Side-chain substitutions in a minibinder against beta-phosphoglucomutase

The target was beta-phosphoglucomutase from Rikenellaceae: MLQAALFDMDGVIVDNRDAHLRAFAEFARRHGIPGFDTSALLPYFGSTNAVIMGHLFGRDDIPAGEVERLSQEKEAIYRELYDPVMEPAPGLMELLAALRAAGVKIAVGSSAPRVNVDFVLDRCRISRYFDAVASGSEITRSKPDPEVYLLAAKKLDVRPDHCVVFEDAFVGMQAARSAGAKVVALASTFPRETIRQRGDYDLLADGFRDVSIGDLRNLWE

The starting design, and first template, was a 67-residue minibinder: SKYSKQFKSKQLLKDFIKAFVKYVEEGLSSTEIYEKLKEFLKDNNVFDDSLSPVFADVMEIFFRALR

The two are predicted to dock like this:
């Protein structure tokens, strides 16, 4: 029975790709890095912050505390650049209101730092809808590990198998499935056909306007 | 890397990455970028439908990098 809805943030609540790209470029500029080329750095973005900063500064010995400080600096630049252009995904506020009216608890399950999650929820004016946040600041294993969604369910005091997760990424769908939750895949990042072929989900939707409370409750029947 | 075999050359991979960054900066949606980069590979004769799972893996890595 549906007791909670858990939302990924990036690609689900907001689309912040351009702001993240620009933040790395501005970060490099502020540090006077000659010949910075985002295209040359992009293959390393999937790596740890230590690896990314190592490549950016040409060092393999940056202390972990300094890596963290530099990473926080980059994220602050992202927030500065994204603030004037942020918009929540279409239909999200209507769905959040409907979930609350139905007594369904709501949380974020994101790999992003807590300060970034708080920033997004505040600027989209949707903080009041969320009962809990599970962020990258609080976990040690990233998606596809289920940790973030297990933490979100725990904070809501709800069993993970009574949760539905909204996700756009395959590793996120895997994380939600491994947590024991139902999964709504959103076709905001990958085409529907690609999601059908390789996604792991219980419902596929183009966006939030295509999802009713009835659709969600039916996932347990 | 396992993806380098798909591109025939390091230059093609660099061009692919540059196209990805350009499309993000132009404000294209993720699904538009996905389709345009698939066509990029087809136009360079390094993609057929049997490679769709590998291409999806690559695109997931790039989209996640901007999160």
């Amino acid at each position: 029975m549906l007791q909670a809805a858990l939302f990924d943030m990036d690609g689900v609540i907001v689309d912040n790709r351009d702001a993240h790209l620009r933040a790395f470029a501005e970060f490099a500029r502020r540090h006077g890095i000659p010949g910075f080329d985002t295209s040359a750095l992009l293959p390393y973005f999937g790596s740890t912050n230590a690896v990314i900063m190592g490549h950016l500064f040409g060092r393999d010995d940056i202390p972990a505390g300094e890596v963290e400080r530099l990473s926080q600096e980059k994220e602050a630049i992202y927030r500065e650049l994204y603030d004037p252009v942020m918009e929540p995904a279409p239909g999200l506020m209507e769905l959040l209101a409907a979930l609350r009216a139905a007594g369904v608890k709501i949380a974020v399950g994101s790999s992003a730092p807590r300060v970034n999650v708080d920033f997004v929820l505040d600027r989209c004016r949707i903080s009041r809808y969320f009962d809990a946040v599970a962020s990258g600041s609080e976990i040690t294993r990233s998606k596809p590990d289920p940790e973030v969604y297990l933490l979100a369910a725990k904070k809501l005091d709800v069993r993970p198998d009574h949760c539905v997760v909204f996700e756009d990424a395959f590793v996120g769908m895997q994380a939600a499935r491994s947590a024991g939750a139902k999964v709504v895949a959103l076709a905001s990042t990958f085409p529907r056909e690609t999601i059908r072929q390789r996604g792991d989900y219980d419902l596929l939707a183009d966006g939030f306007r295509d999802v009713s409370i009835g659709d969600l409750r039916n996932l347990w029947e | 890397s396992k993806y380098s075999k798909q591109f025939k050359s390091k230059q093609l991979l660099k061009d692919f990455i540059k196209a990805f960054v350009k499309y993000v900066e132009e404000g294209l949606s993720s699904t538009e970028i996905y389709e345009k980069l698939k066509e990029f590979l087809k136009d360079n004769n390094v993609f057929d439908d049997s490679l769709s799972p590998v291409f999806a893996d690559v695109m997931e890595i790039f989209f996640r990098a901007l999160r």

All structures and effects on binding were computed rather than measured, and are best read as plausible estimates.

The first trial put proline in place of Ile33, in the binder's third helix, and was predicted to reduce affinity greatly. Isoleucine had only grazed the target's Arg17, yet the variant could not be placed reliably on the target. Proline lacks a backbone amide hydrogen, so the likely cause was a disrupted helix.

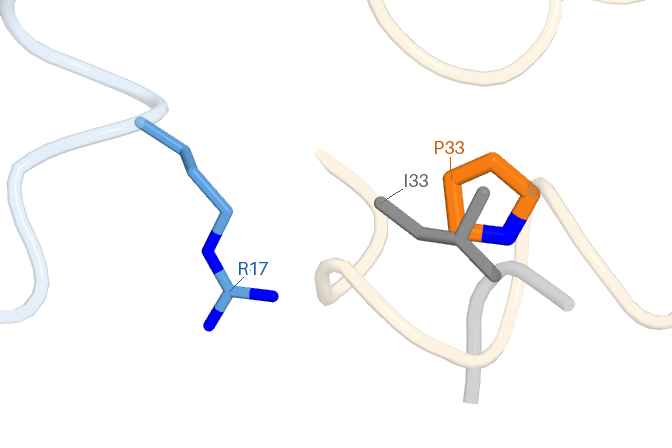
Proline in place of Ile33 near the target's Arg17, with the old side chain gray, the new one orange and target residues blue. These views use one predicted model apiece and draw its polar contacts as dashes; the text follows the consensus of the predictions, so the two can differ.

Asparagine in place of Asp57 and leucine in place of Glu60, both in the fourth helix, gave a design predicted to bind far worse. Asp57 had formed a salt bridge with the target's Arg198, while Glu60 had hydrogen-bonded to the target's backbone at Phe170 and Val171. No dependable binding mode emerged, and the loss of either carboxylate may have been responsible.

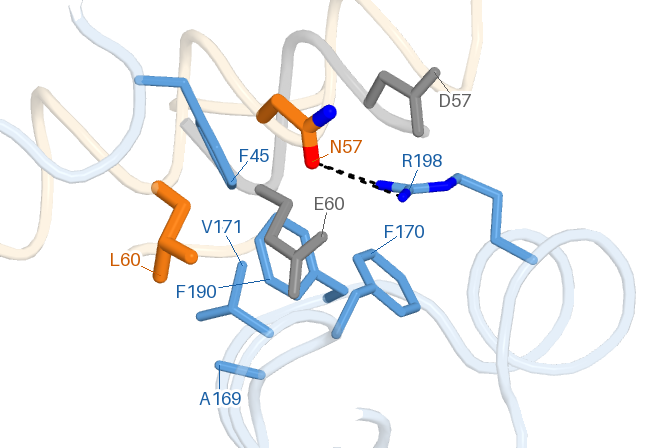
Leucine in place of Glu60 and asparagine in place of Asp57, with the target's Phe170, Val171 and Arg198.

Lysine in place of Glu25, in the second helix, together with valine in place of Phe63, in the fourth, was expected to reduce affinity sharply. The original residues had rested on the target's Leu21 and on its Thr189 and Phe190, respectively. The variant's placement was uncertain, and the charge reversal could not be separated from the loss of the ring.

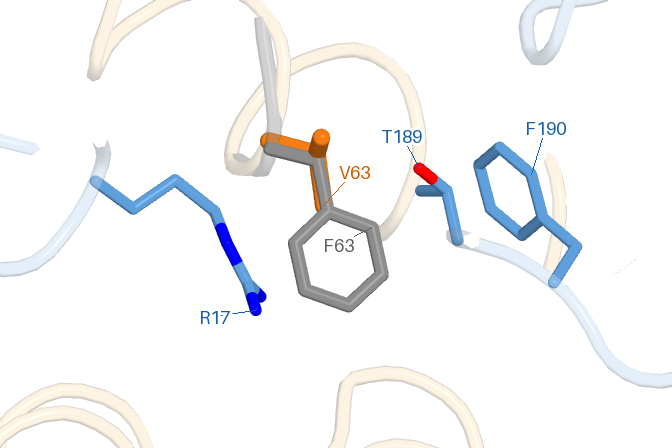
Valine in place of Phe63, with the target's Arg17, Thr189 and Phe190.

With arginine in place of Tyr34, in the third helix, the binder was predicted to bind much worse. Tyrosine had lain against the target's Phe190, Pro191 and Thr194, hydrogen-bonding to the last. No convincing complex was obtained, presumably because a flexible, charged chain suited this largely nonpolar patch less than an aromatic ring did.

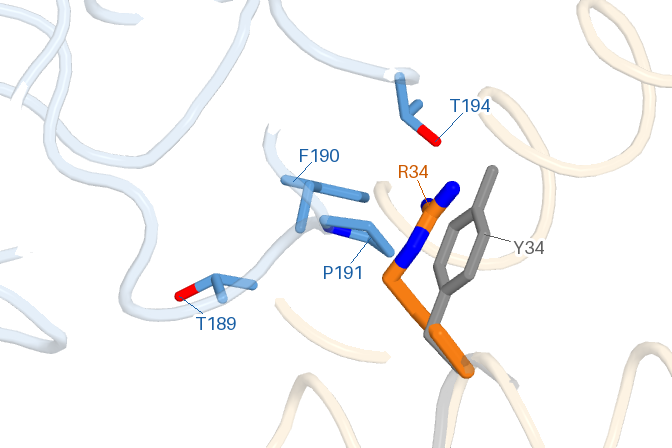
Arginine in place of Tyr34, overlaid on the template's pose beside the target's Phe190, Pro191 and Thr194.

The next trial combined arginine in place of Leu28 with lysine in place of Leu66, both in binder loops, and predicted affinity fell steeply. Leu28 had bonded to the target's Arg17 through its backbone, whereas Leu66 had nestled among the target's Arg17, Leu21, Leu42 and Phe45. Charge in that mostly hydrophobic site seemed the likelier problem, although the variant's contacts remained unresolved.

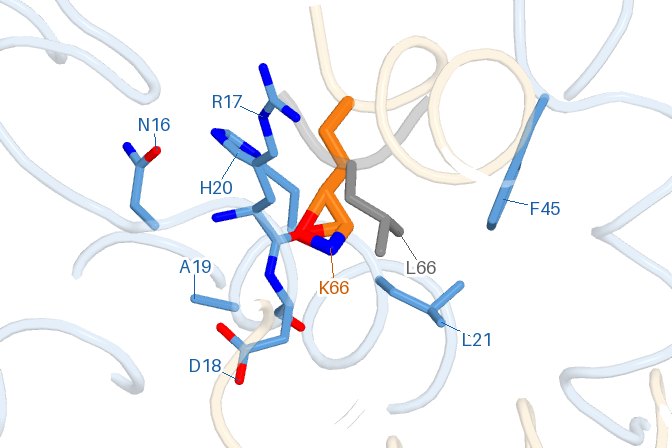
Lysine in place of Leu66, with the target's Arg17, His20, Leu21 and Phe45.

Phenylalanine in place of Ile17, in the second helix, left predicted affinity about the same, and the template was retained. The ring met the target's Ser39, Leu42 and Pro43 just as isoleucine had, so its extra bulk found no new partner.

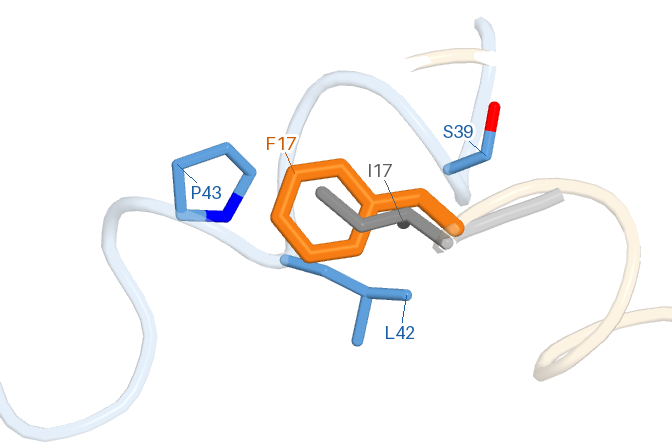
Phenylalanine in place of Ile17, with the target's Ser39, Leu42 and Pro43.

Asparagine in place of Leu66, near the binder's C terminus, was expected to reduce affinity. The variant had no well-defined position on the target, but this lone substitution suggested that a polar amide could not replace leucine's hydrophobic contact with the target's Leu21, Leu42 and Phe45.

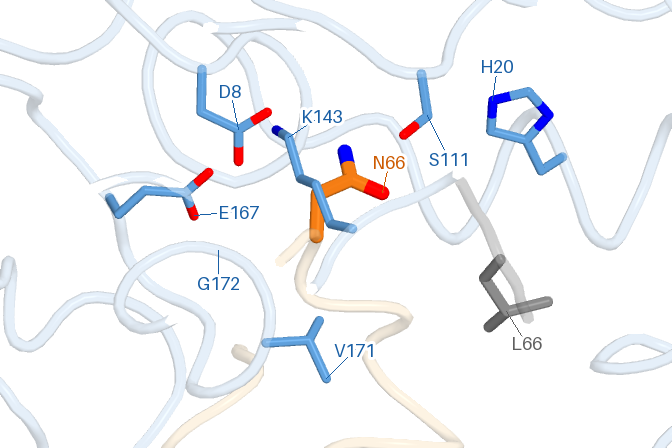
Asparagine in place of Leu66, overlaid on the template's pose, with the target's Asp8, His20 and Val171.

Tyrosine in place of Lys18, in the second helix, and methionine in place of Tyr34 were together predicted to weaken binding greatly. Lys18 had only brushed the target's Ser39, so suspicion fell on the ring lost from beside the target's Phe190 and Pro191. Without a trustworthy complex or separate variants, this remained an inference.

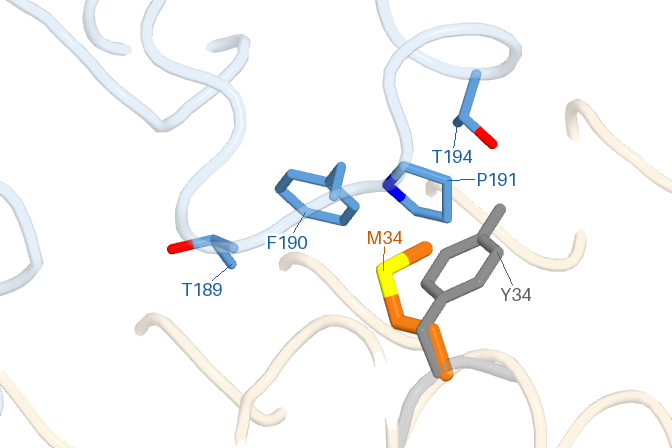
Methionine in place of Tyr34, overlaid on the template's pose beside the target's Phe190, Pro191 and Thr194.

Serine in place of Ile17 was expected to enhance affinity, and this design became the template. Serine kept only the contact with the target's Ser39. Elsewhere, the binder's Leu13 and Phe62 reached the target's Pro43, and Ile61 its Gly46, while the binder's Arg64 and Leu66 left the target's Val171 and Phe45, respectively. A smaller side chain may have let neighbouring residues settle closer to the target.

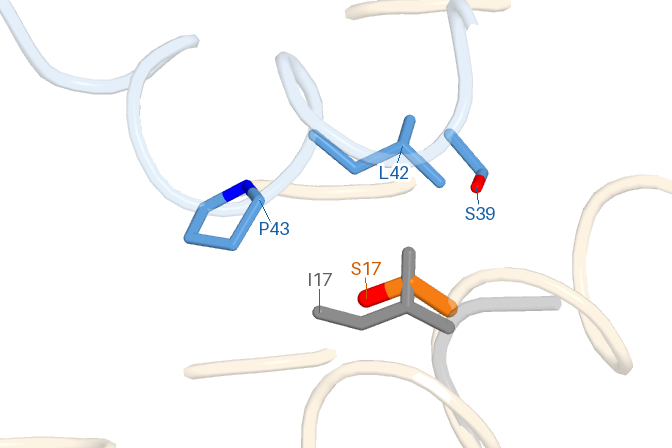
Serine in place of Ile17, with the target's Ser39, Leu42 and Pro43.

With isoleucine in place of Lys2, in the first helix, and phenylalanine in place of Tyr34, the design was predicted to bind far better, and both substitutions were carried forward. Phenylalanine still covered the target's Phe190, Pro191 and Thr194, without tyrosine's hydrogen bond, while position 2 made no lasting contact before or after. The binder's Tyr3 and Leu66 gained hydrogen bonds to the target's backbone at Pro43 and Arg17, respectively, and its Ile61 left the target's Gly46. Neither substitution could be credited alone.

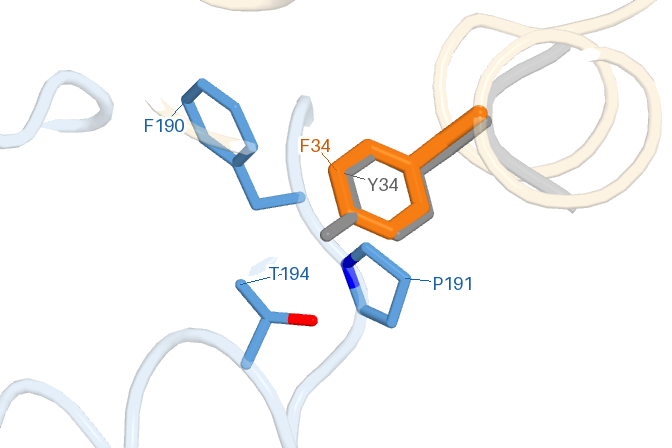
Phenylalanine in place of Tyr34, with the target's Phe190, Pro191 and Thr194.

Arginine in place of Phe20, in the second helix, and serine in place of Glu35, in the third, were expected to reduce affinity severely. Phe20 had leaned on the target's Leu42, while Glu35 had scarcely reached its Pro191. The complex became uncertain, plausibly because a charge had replaced a hydrophobic contact, although serine could also have weakened its helix.

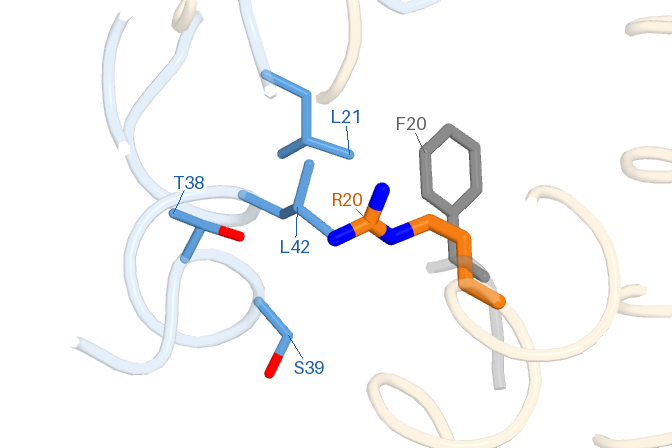
Arginine in place of Phe20, overlaid on the template's pose near the target's Leu21, Ser39 and Leu42.

Glutamine in place of Ala56 and lysine in place of Phe62, both in the fourth helix, made predicted binding far worse. Ala56 had skirted the target's Phe170, Phe190, Thr194 and Arg198, and Phe62 had pressed against its Leu42 and Pro43. No reliable arrangement was found, perhaps through crowding at the first site or buried charge at the second.

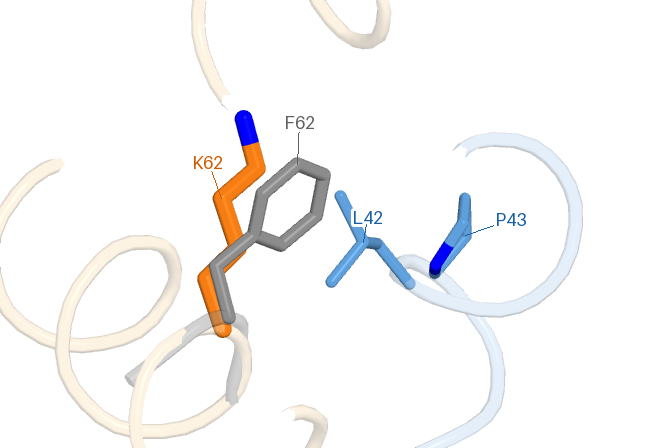
Lysine in place of Phe62, overlaid on the template's pose beside the target's Leu42 and Pro43.

Alanine in place of Val46, in a binder loop, and methionine in place of Arg64, in the fourth helix, were expected to enhance affinity, and both entered the template. Position 46 had no persistent target contact in either form. Arginine had touched the target's Phe45, whereas methionine lay on its Ala169, a reasonable nonpolar match. The binder's Val24 and Ser30 gained contacts with the target's Arg17, though its Leu66 and Arg67 lost backbone hydrogen bonds. Each substitution's share remained unknown.

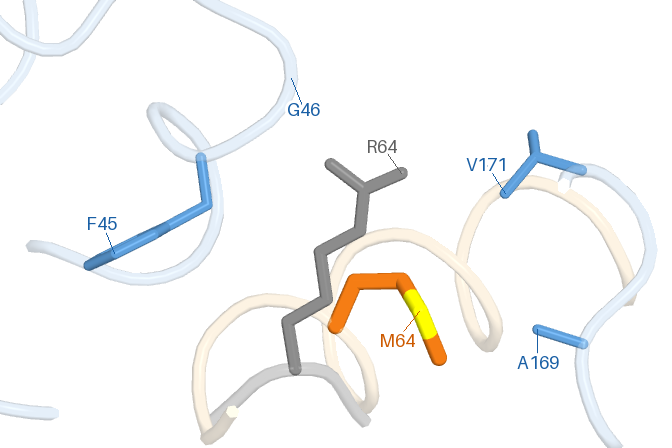
Methionine in place of Arg64, with the target's Phe45, Gly46, Ala169 and Val171.

A variant with glutamine in place of Val21, in the second helix, and histidine in place of the terminal Arg67 was predicted to bind worse. Glutamine kept valine's contacts and added hydrogen bonds to the target's Thr38 and Ser39. Histidine still touched the target's Asp10 but lost arginine's salt bridge to Asp168 and hydrogen bonds to Thr189 and the Asp10 backbone. Being shorter and mostly neutral, it probably suited this acidic site poorly.

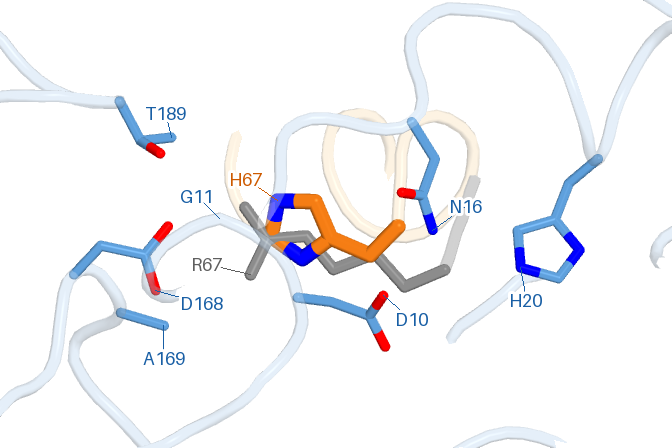
Histidine in place of Arg67, with the target's Asp10, His20, Asp168 and Thr189.

Alanine in place of Ser17 with tyrosine in place of Phe34 made no appreciable difference to predicted affinity, so the template stood. Alanine touched the target's Ser39 as serine had, and tyrosine preserved the packing on the target's Phe190, Pro191 and Thr194. Unless opposing effects cancelled, neither hydroxyl mattered much.

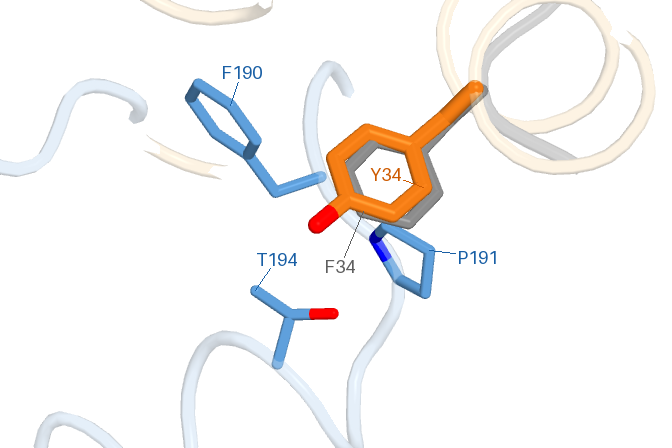
Tyrosine in place of Phe34, with the target's Phe190, Pro191 and Thr194.

Phenylalanine in place of Met59, in the fourth helix, was expected to reduce affinity. Methionine had hardly met the target's Phe190, while the ring engaged both it and Thr189. However, the binder's Thr31 lost contact with that threonine, and its Lys18 lost a salt bridge to the target's Asp37. Despite some gains elsewhere, the rigid ring may have shifted an already well-fitted interface.

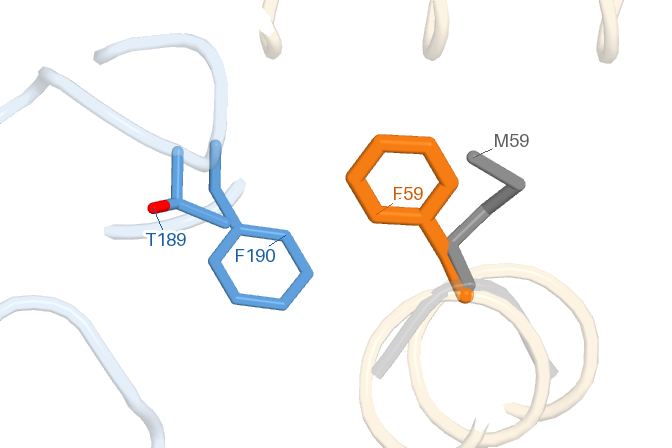
Phenylalanine in place of Met59, with the target's Thr189 and Phe190.

With valine in place of Ile61 and isoleucine in place of Ala65, in the same helix, the design was predicted to bind worse. Both positions still touched the target's Phe45, and Ile65 also reached its His20, Leu21 and Leu42. Meanwhile, the binder's Ser30, Met64 and Leu66 lost their respective interactions with the target's Arg17, Ala169 and His20. The added bulk possibly displaced these residues, although valine may also have contributed.

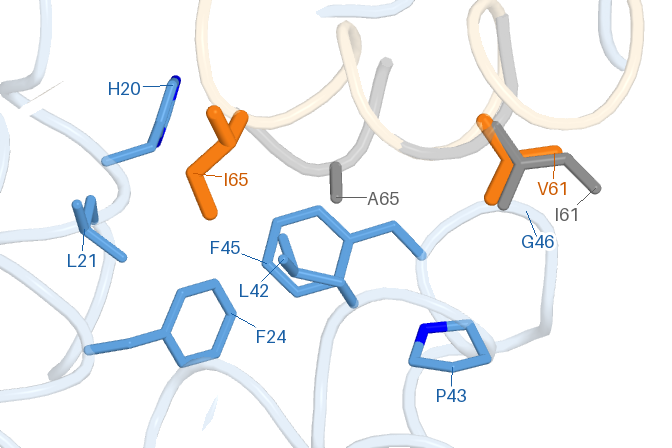
Isoleucine in place of Ala65 and valine in place of Ile61, with the target's His20, Leu21, Leu42 and Phe45.

The best design carried Ile2, Ser17, Phe34, Ala46 and Met64, had a confidently modelled interface, and was predicted to bind far better than the starting design: SIYSKQFKSKQLLKDFSKAFVKYVEEGLSSTEIFEKLKEFLKDNNAFDDSLSPVFADVMEIFFMALR

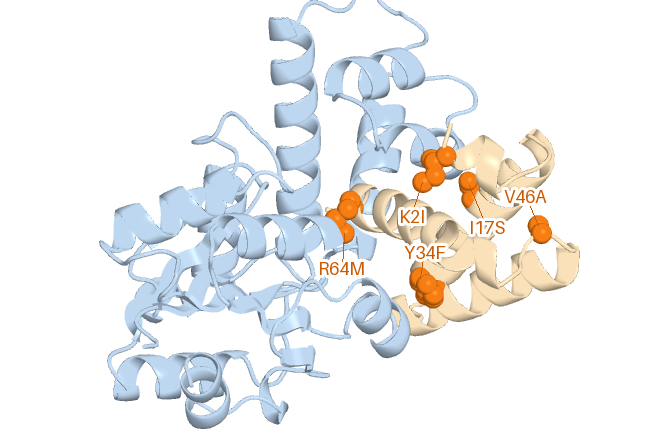
The final complex, with the target pale blue, the binder pale orange and side chains that differ from the start as orange spheres.

Overall, the predictions favored hydrophobic packing supported by charged anchors. On the binder, this meant an aromatic residue at position 34, with Phe63, against the target's Phe190 region, and nonpolar Phe20, Phe62 and Leu66 against the surface around the target's Leu21 and Leu42. The favored designs also kept Asp57 facing the target's Arg198, Glu60 bonded to its backbone at Phe170 and Val171, and Arg67 beside its Asp10 and Asp168, though these anchors were altered only in paired substitutions. A small residue was preferred at binder position 17, and methionine was accommodated at 64. The predictions argued against proline within the third helix, polar or charged residues at the hydrophobic contacts, and extra bulk at position 59 and perhaps 65, even where it created new contacts.